The target was a DUF6950 domain-containing protein.

Target sequence: MDDLSTFLKAAAGRPFSWAGDGADCLSWLGEWVAVRHGVNPAAQFRSRYATQIAAYRIIAEHGSREALIGAAVAPLGIRRTNAASRGDIALVDAPEGELGAIVTGDFTACIGPGGLRFRRVPILAAWRV

Starting minibinder sequence: MSERLKNLLLDAQDASDVLEINGYSGLEPSKEEFEEALKNAKSEEEAERVVSAFADELAELFD

In silico complex, binder last:
Amino acid sequence: MDDLSTFLKAAAGRPFSWAGDGADCLSWLGEWVAVRHGVNPAAQFRSRYATQIAAYRIIAEHGSREALIGAAVAPLGIRRTNAASRGDIALVDAPEGELGAIVTGDFTACIGPGGLRFRRVPILAAWRV
Amino acid sequence: MSERLKNLLLDAQDASDVLEINGYSGLEPSKEEFEEALKNAKSEEEAERVVSAFADELAELFD
Repeated sequence: MDDLSTFLKAAAGRPFSWAGDGADCLSWLGEWVAVRHGVNPAAQFRSRYATQIAAYRIIAEHGSREALIGAAVAPLGIRRTNAASRGDIALVDAPEGELGAIVTGDFTACIGPGGLRFRRVPILAAWRV
Repeated sequence: MSERLKNLLLDAQDASDVLEINGYSGLEPSKEEFEEALKNAKSEEEAERVVSAFADELAELFD
């Protein structure tokens, strides 16, 4: 069983709270990045909330969750890809809005109020993890 | 088995495993039926069709 399958099975057994703006999705993406890179890019932001708020506002002023994710993962050498593949992180265009997701193949794995779901939705941006 | 087929299979297996952990038991085809169909496939093209059909069912269940 590969590392992503192991991670997804563990996530399936966990309750998630859904915030709608993707905060819990982004934390979950950070956990996956930590599996492969040893560092959770979201954890450093959360542990220093007042500083993280300033950083998030600077990133958001440039216009997108895409920019936020890019800035968070750049120190790890994680770069955008136009050819998303299994294990990459992504922003997807789901019916409920922009979500953080992990590319599993033809599906993307997304979290939300109904738990972990495998969905065929458009990828707006992807990063090679 | 090709890299494409391996990836399609992992994708379908991940999705079906998550449904099972969440308590869903009404897959049609069942995991056993899917595995038997895949075992009996006589070409990579047939194996891809078997996996893709299973993935389509899984997609509907997550809809």

All structures and binding outcomes described here were predicted by computation rather than measured.

The first candidate changed binder Ala15 to Met, and the predicted result was a gain in binding over the starting design. Ala15, in helix 1, lay against the target's Phe107 and Phe118, and methionine kept the same partners. Its long, flexible, nonpolar side chain probably covered those rings more fully than a methyl group could. Elsewhere, binder Arg4 gained a salt bridge to target Asp106, while binder Asp17 lost its bridge to target Lys9. The edit was carried forward, making this design the running best.

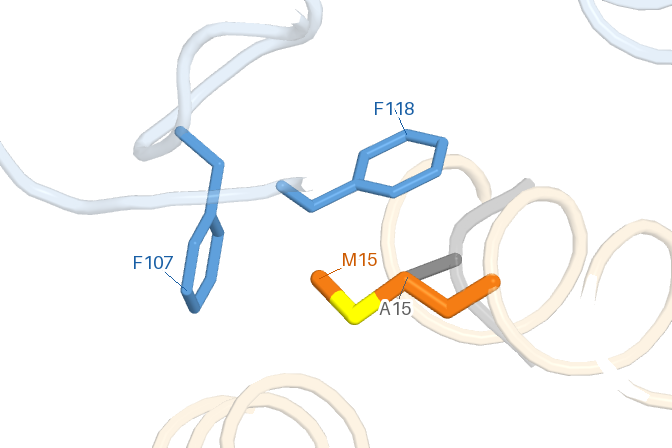
Binder Ala15 to Met beside target Phe107 and Phe118, with the old side chain in gray, the new one in orange and target residues in blue. In every panel, a dashed line is a polar contact in that particular model; the text follows the consensus of the predictions, so the two can differ.

For the Met15 to Leu candidate, predicted affinity fell relative to the running best. Leucine still touched target Phe107 and Phe118, but binder Asp11 no longer rested on target Thr104 and came near the like charge of target Asp106. Hydrophobicity alone seemed insufficient, perhaps because the shorter, branched leucine adapted less well to the rings. Met15 stayed.

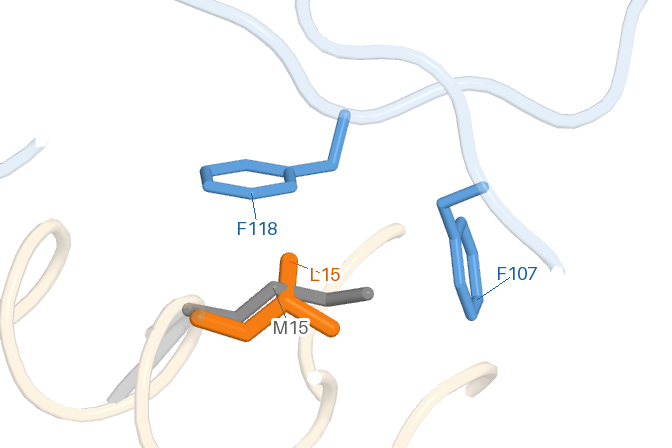
Binder Met15 to Leu beside target Phe107 and Phe118.

Met15 to Lys was evaluated next, and the result was modelled as a far looser binder than the running best. Lysine met the same target phenylalanines, but the binder shifted on the target and its Arg4 lost the salt bridge to target Asp106. Although lysine is long and flexible like methionine, its charge was probably costly to shield from water at this nonpolar patch. The edit was dropped.

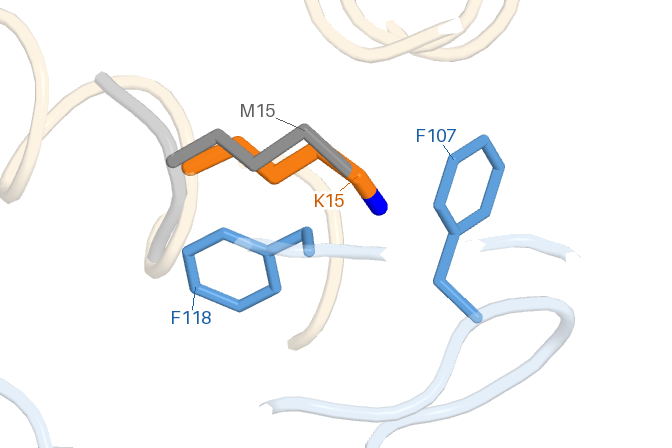
Binder Met15 to Lys with target Phe107 and Phe118.

The reading on Leu8 to Gln was a probable large loss in predicted affinity. Leu8, in the binder's first helix, had rested against target Asp106, whereas the glutamine variant could not be placed reliably on the target. There were therefore no trustworthy new contacts to explain the loss. Leu8 was retained.

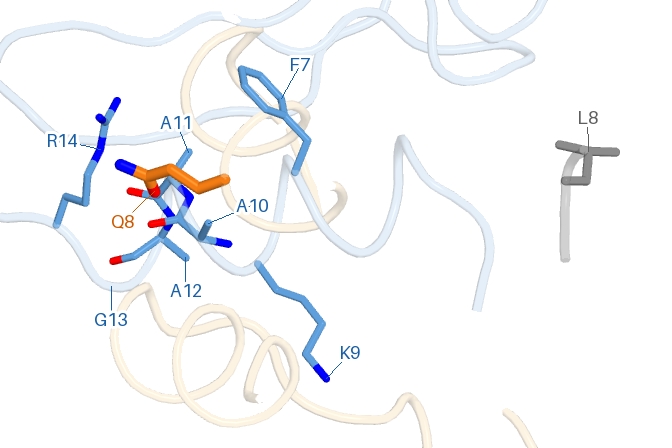
Binder Leu8 to Gln, superimposed on the earlier design's pose, with target residues including Phe7, Lys9, Ala12 and Arg14.

Binding was examined for the Ile21 to Phe candidate, and the prediction was a loss relative to the running best. Farther along helix 1, binder Ile21 had contacted target Lys9 and Ala12. Phenylalanine kept Ala12 but exchanged Lys9 for Gly13. The compact aliphatic side chain may have fitted against the hydrocarbon stem of the lysine better than a broad ring could, and Ile21 remained.

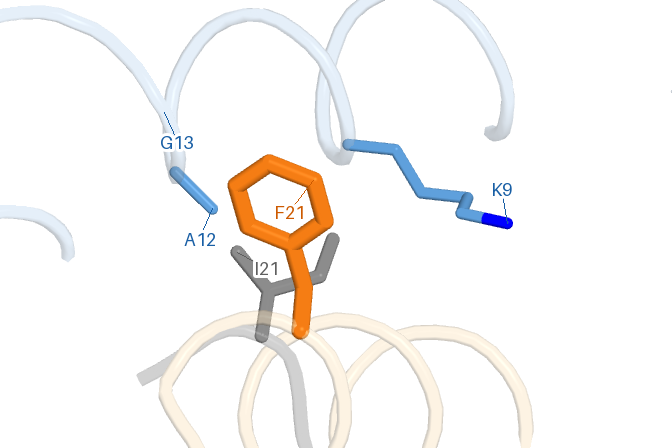
Binder Ile21 to Phe near target Lys9, Ala12 and Gly13.

With Asp56 to Glu, computed affinity fell below that of the running best. At this position in binder helix 3, either acid formed a salt bridge with target Arg120, so the contacts did not explain the difference. One possibility was that the longer glutamate gave up more freedom of movement to make the same pairing. Asp56 was kept.

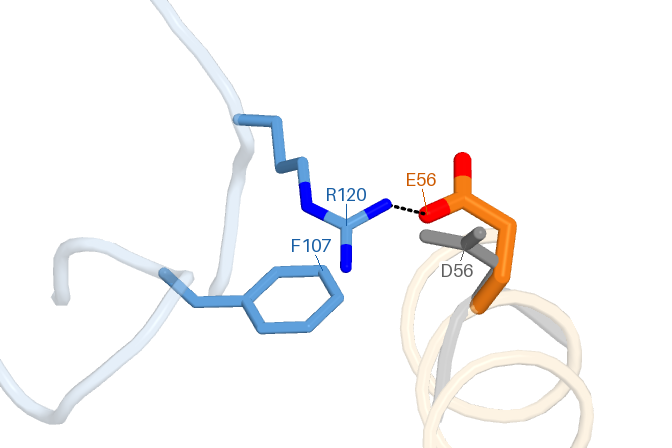
Binder Asp56 to Glu near target Phe107 and Arg120.

The next edit was Ala59 to Asp, and the resulting candidate was predicted to bind far more loosely than the running best. Ala59, in helix 3, had sat against target Phe107. Aspartate instead formed a salt bridge with target Arg117, and binder Leu8 lost contact with target Asp106. The new ion pair apparently did not repay the loss of close packing and the cost of stripping water from a carboxylate. The edit was set aside.

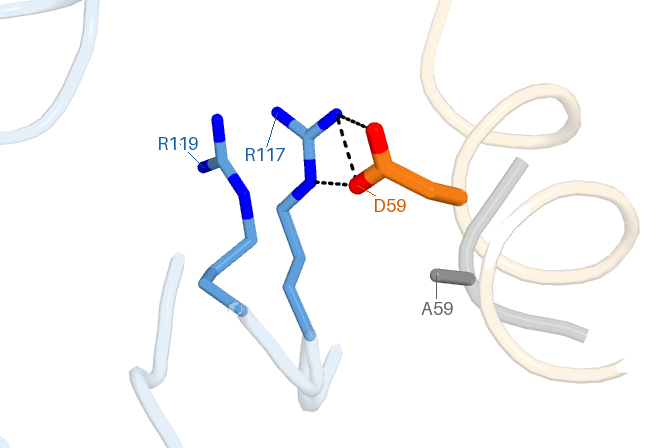
Binder Ala59 to Asp near target Arg117 and Arg119, with the earlier binder superimposed on the new pose.

For Met15 to Asp, the prediction pointed to a large loss in affinity. Methionine had lain across target Phe107 and Phe118, but no dependable binding arrangement emerged with aspartate. A short, charged side chain would be expected to suit those rings poorly, and the earlier lysine result suggested that neither sign of charge was tolerated. Met15 again stayed.

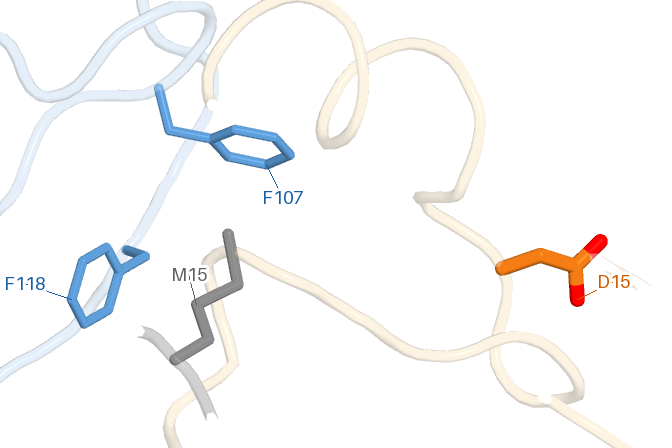
Binder Met15 to Asp, superimposed on the earlier design's pose, beside target Phe107 and Phe118.

When binding was examined for Ala59 to Asn, the computed result was a large loss relative to the running best. Asparagine gave up alanine's contact with target Phe107, touched target Arg117 and hydrogen-bonded to the backbone of target Phe118. Contacts along helix 1 changed too, with binder Val18 parting from target Leu116. Since a neutral amide also fared badly, size or polarity seemed a likelier problem at position 59 than charge alone. Alanine was retained.

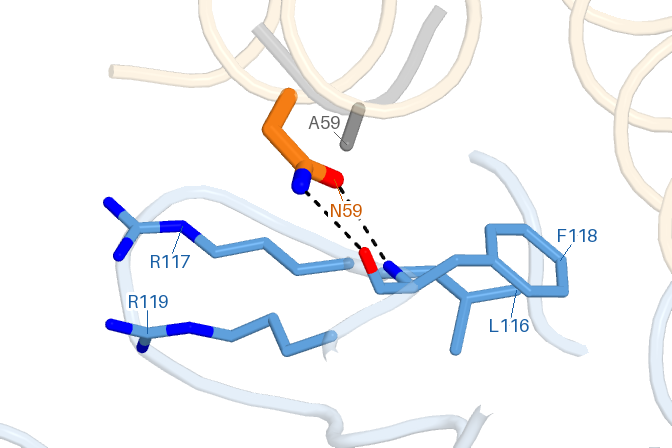
Binder Ala59 to Asn near target Leu116, Arg117, Phe118 and Arg119, with the earlier binder superimposed on the new pose.

For the Leu8 to Phe candidate, modelled affinity fell steeply from the running best. The ring still contacted target Asp106, as leucine had, but binder Arg4 lost its salt bridge to that residue and moved away from target Arg120. The bulkier side chain may have disturbed the fit around Arg4, a helical turn away. The running best was unchanged.

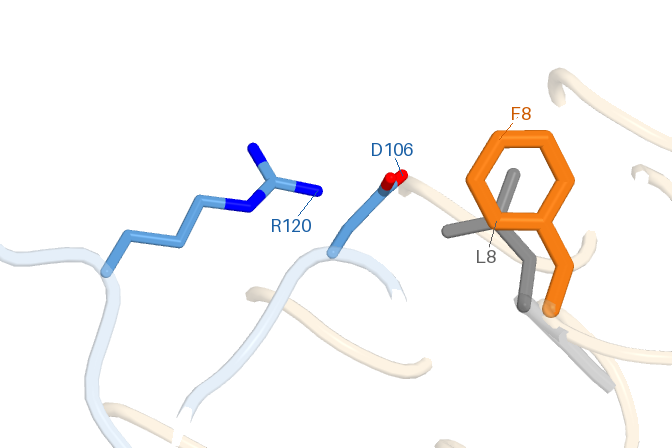
Binder Leu8 to Phe near target Asp106 and Arg120.

Phe62 to Ile was then evaluated, and the result was predicted to be a tighter binder than the running best. At the end of binder helix 3, Phe62 had spread over target Leu116, Arg117 and Phe118, whereas isoleucine touched only Phe118. Binder Asp11 gained a salt bridge to target Arg86 while losing a hydrogen bond to the backbone of target Asp106. The smaller side chain may have let the helices settle more favorably, although its own contacts did not explain the gain. Ile62 was carried forward with Met15 in the new running best.

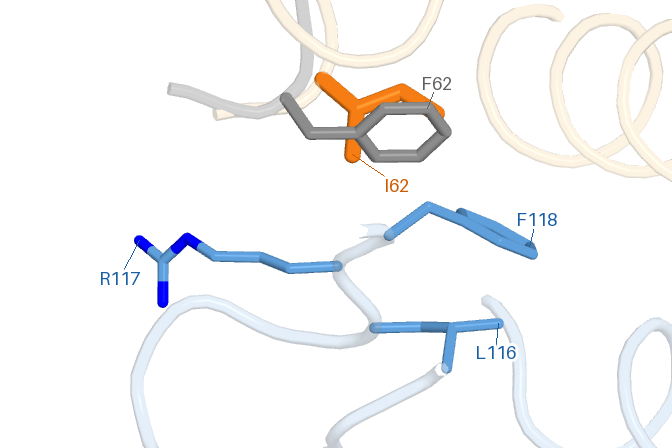
Binder Phe62 to Ile beside target Leu116, Arg117 and Phe118.

The reading on Leu8 to Ala was a likely large drop in computed affinity. Where leucine had pressed against target Asp106, alanine only grazed it, and the salt bridge from binder Arg4 to Asp106 disappeared. With both larger and smaller replacements faring badly, leucine's particular shape seemed to matter, possibly for the binder's own fold as well as for the interface. The edit was discarded.

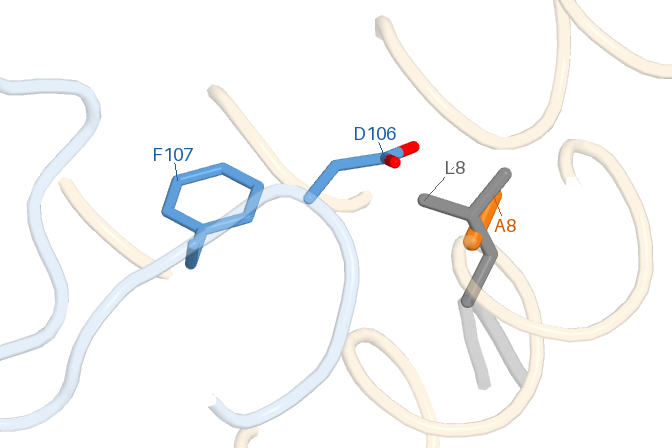
Binder Leu8 to Ala beside target Asp106 and Phe107.

Binding was assessed for Asp11 to Ile, and the modelled result was a loss against the running best. In helix 1, binder Asp11 had made a salt bridge to target Arg86 and a hydrogen bond to target Thr104 while touching target Phe107. Isoleucine lay against the target's Thr104, Gly105 and Phe107 but could supply neither polar interaction. The added packing apparently fell short of replacing them, and Asp11 remained.

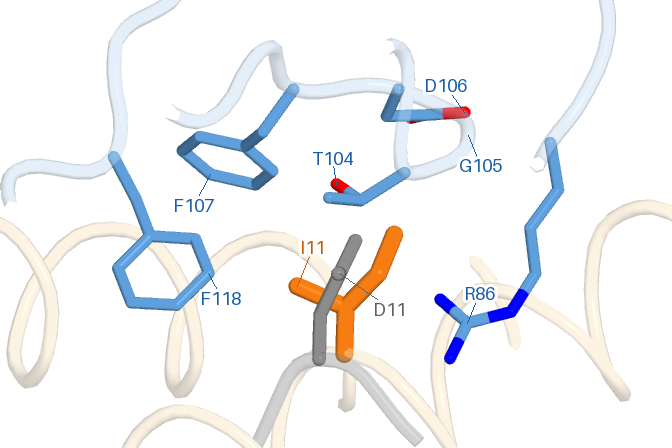
Binder Asp11 to Ile among target Arg86, Thr104, Gly105, Asp106, Phe107 and Phe118.

With Met15 to His, expected affinity declined relative to the running best. Histidine kept the contacts with target Phe107 and Phe118, but target Asp106 lost both its salt bridge to binder Arg4 and its contact with binder Leu8. A rigid, polar ring probably conformed to the aromatic patch less well than methionine, which was retained.

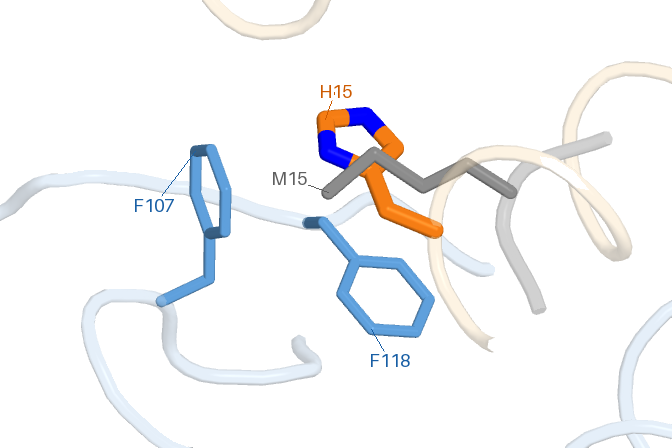
Binder Met15 to His beside target Phe107 and Phe118.

Leu8 to Pro was evaluated, and the candidate was predicted to be a much looser binder than the running best. Leucine's contact with target Asp106 gave way to a complex too uncertain to interpret. Proline lacks the backbone amide hydrogen that a helix uses for hydrogen bonding, so it may have distorted helix 1 besides removing leucine's packing. The edit was not kept.

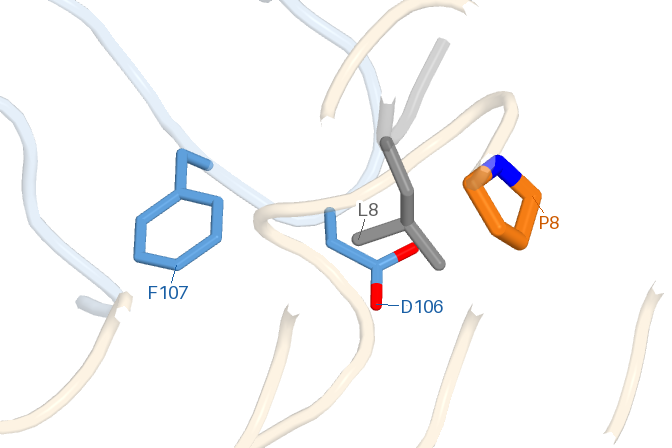
Binder Leu8 to Pro, superimposed on the earlier design's pose, beside target Asp106 and Phe107.

For Leu8 to Gln, now made in the design carrying Ile62, the prediction again indicated a large loss in affinity. Leu8 had still rested on target Asp106, and once more the glutamine variant found no convincing placement. The need for leucine thus appeared to hold with either residue at position 62, and the running best stood.

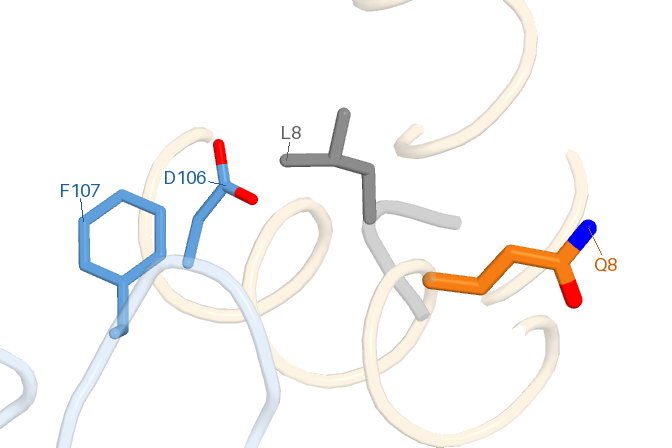
Binder Leu8 to Gln in the Ile62 design, superimposed on that design's pose, beside target Asp106 and Phe107.

The best design overall combined Ala15 to Met with Phe62 to Ile. It was predicted to bind far better than the starting design, and its interface was modelled with confidence.

Final sequence: MSERLKNLLLDAQDMSDVLEINGYSGLEPSKEEFEEALKNAKSEEEAERVVSAFADELAELID

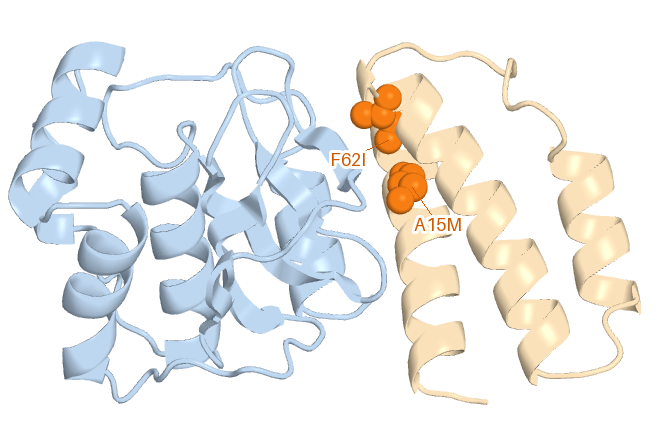
The whole final complex, with the target in pale blue, the binder in pale orange and the edited side chains, Met15 and Ile62, as orange spheres.

The predictions favored a binder that covered the target's Phe107 and Phe118 with nonpolar side chains of well-matched size. Binder position 15 met both rings and did best with flexible methionine, ahead of alanine, leucine and histidine. Position 62 did better with isoleucine than phenylalanine, and position 59 favored a small alanine over aspartate or asparagine, even though it made no direct contact in the final model. Binder Val18 and Ala55 also lay on this patch but were not varied. To either side, the predictions favored binder Leu8 against target Asp106 and binder Ile21 against target Lys9 and Ala12.

Around that center, the favored design paired its acids with the target's arginines. Binder Asp11 engaged target Arg86 and Thr104 and outperformed isoleucine, while binder Asp56 engaged target Arg120 and outperformed glutamate. Further salt bridges, not tested directly, joined binder Asp14 to target Arg86, binder Asp63 to target Arg117 and Arg119, and binder Arg4 to target Asp106. The edits most to be avoided, according to the predictions, were a charge at position 15, a larger polar side chain at position 59 even when it made a new salt bridge or hydrogen bond, and every tested replacement of Leu8.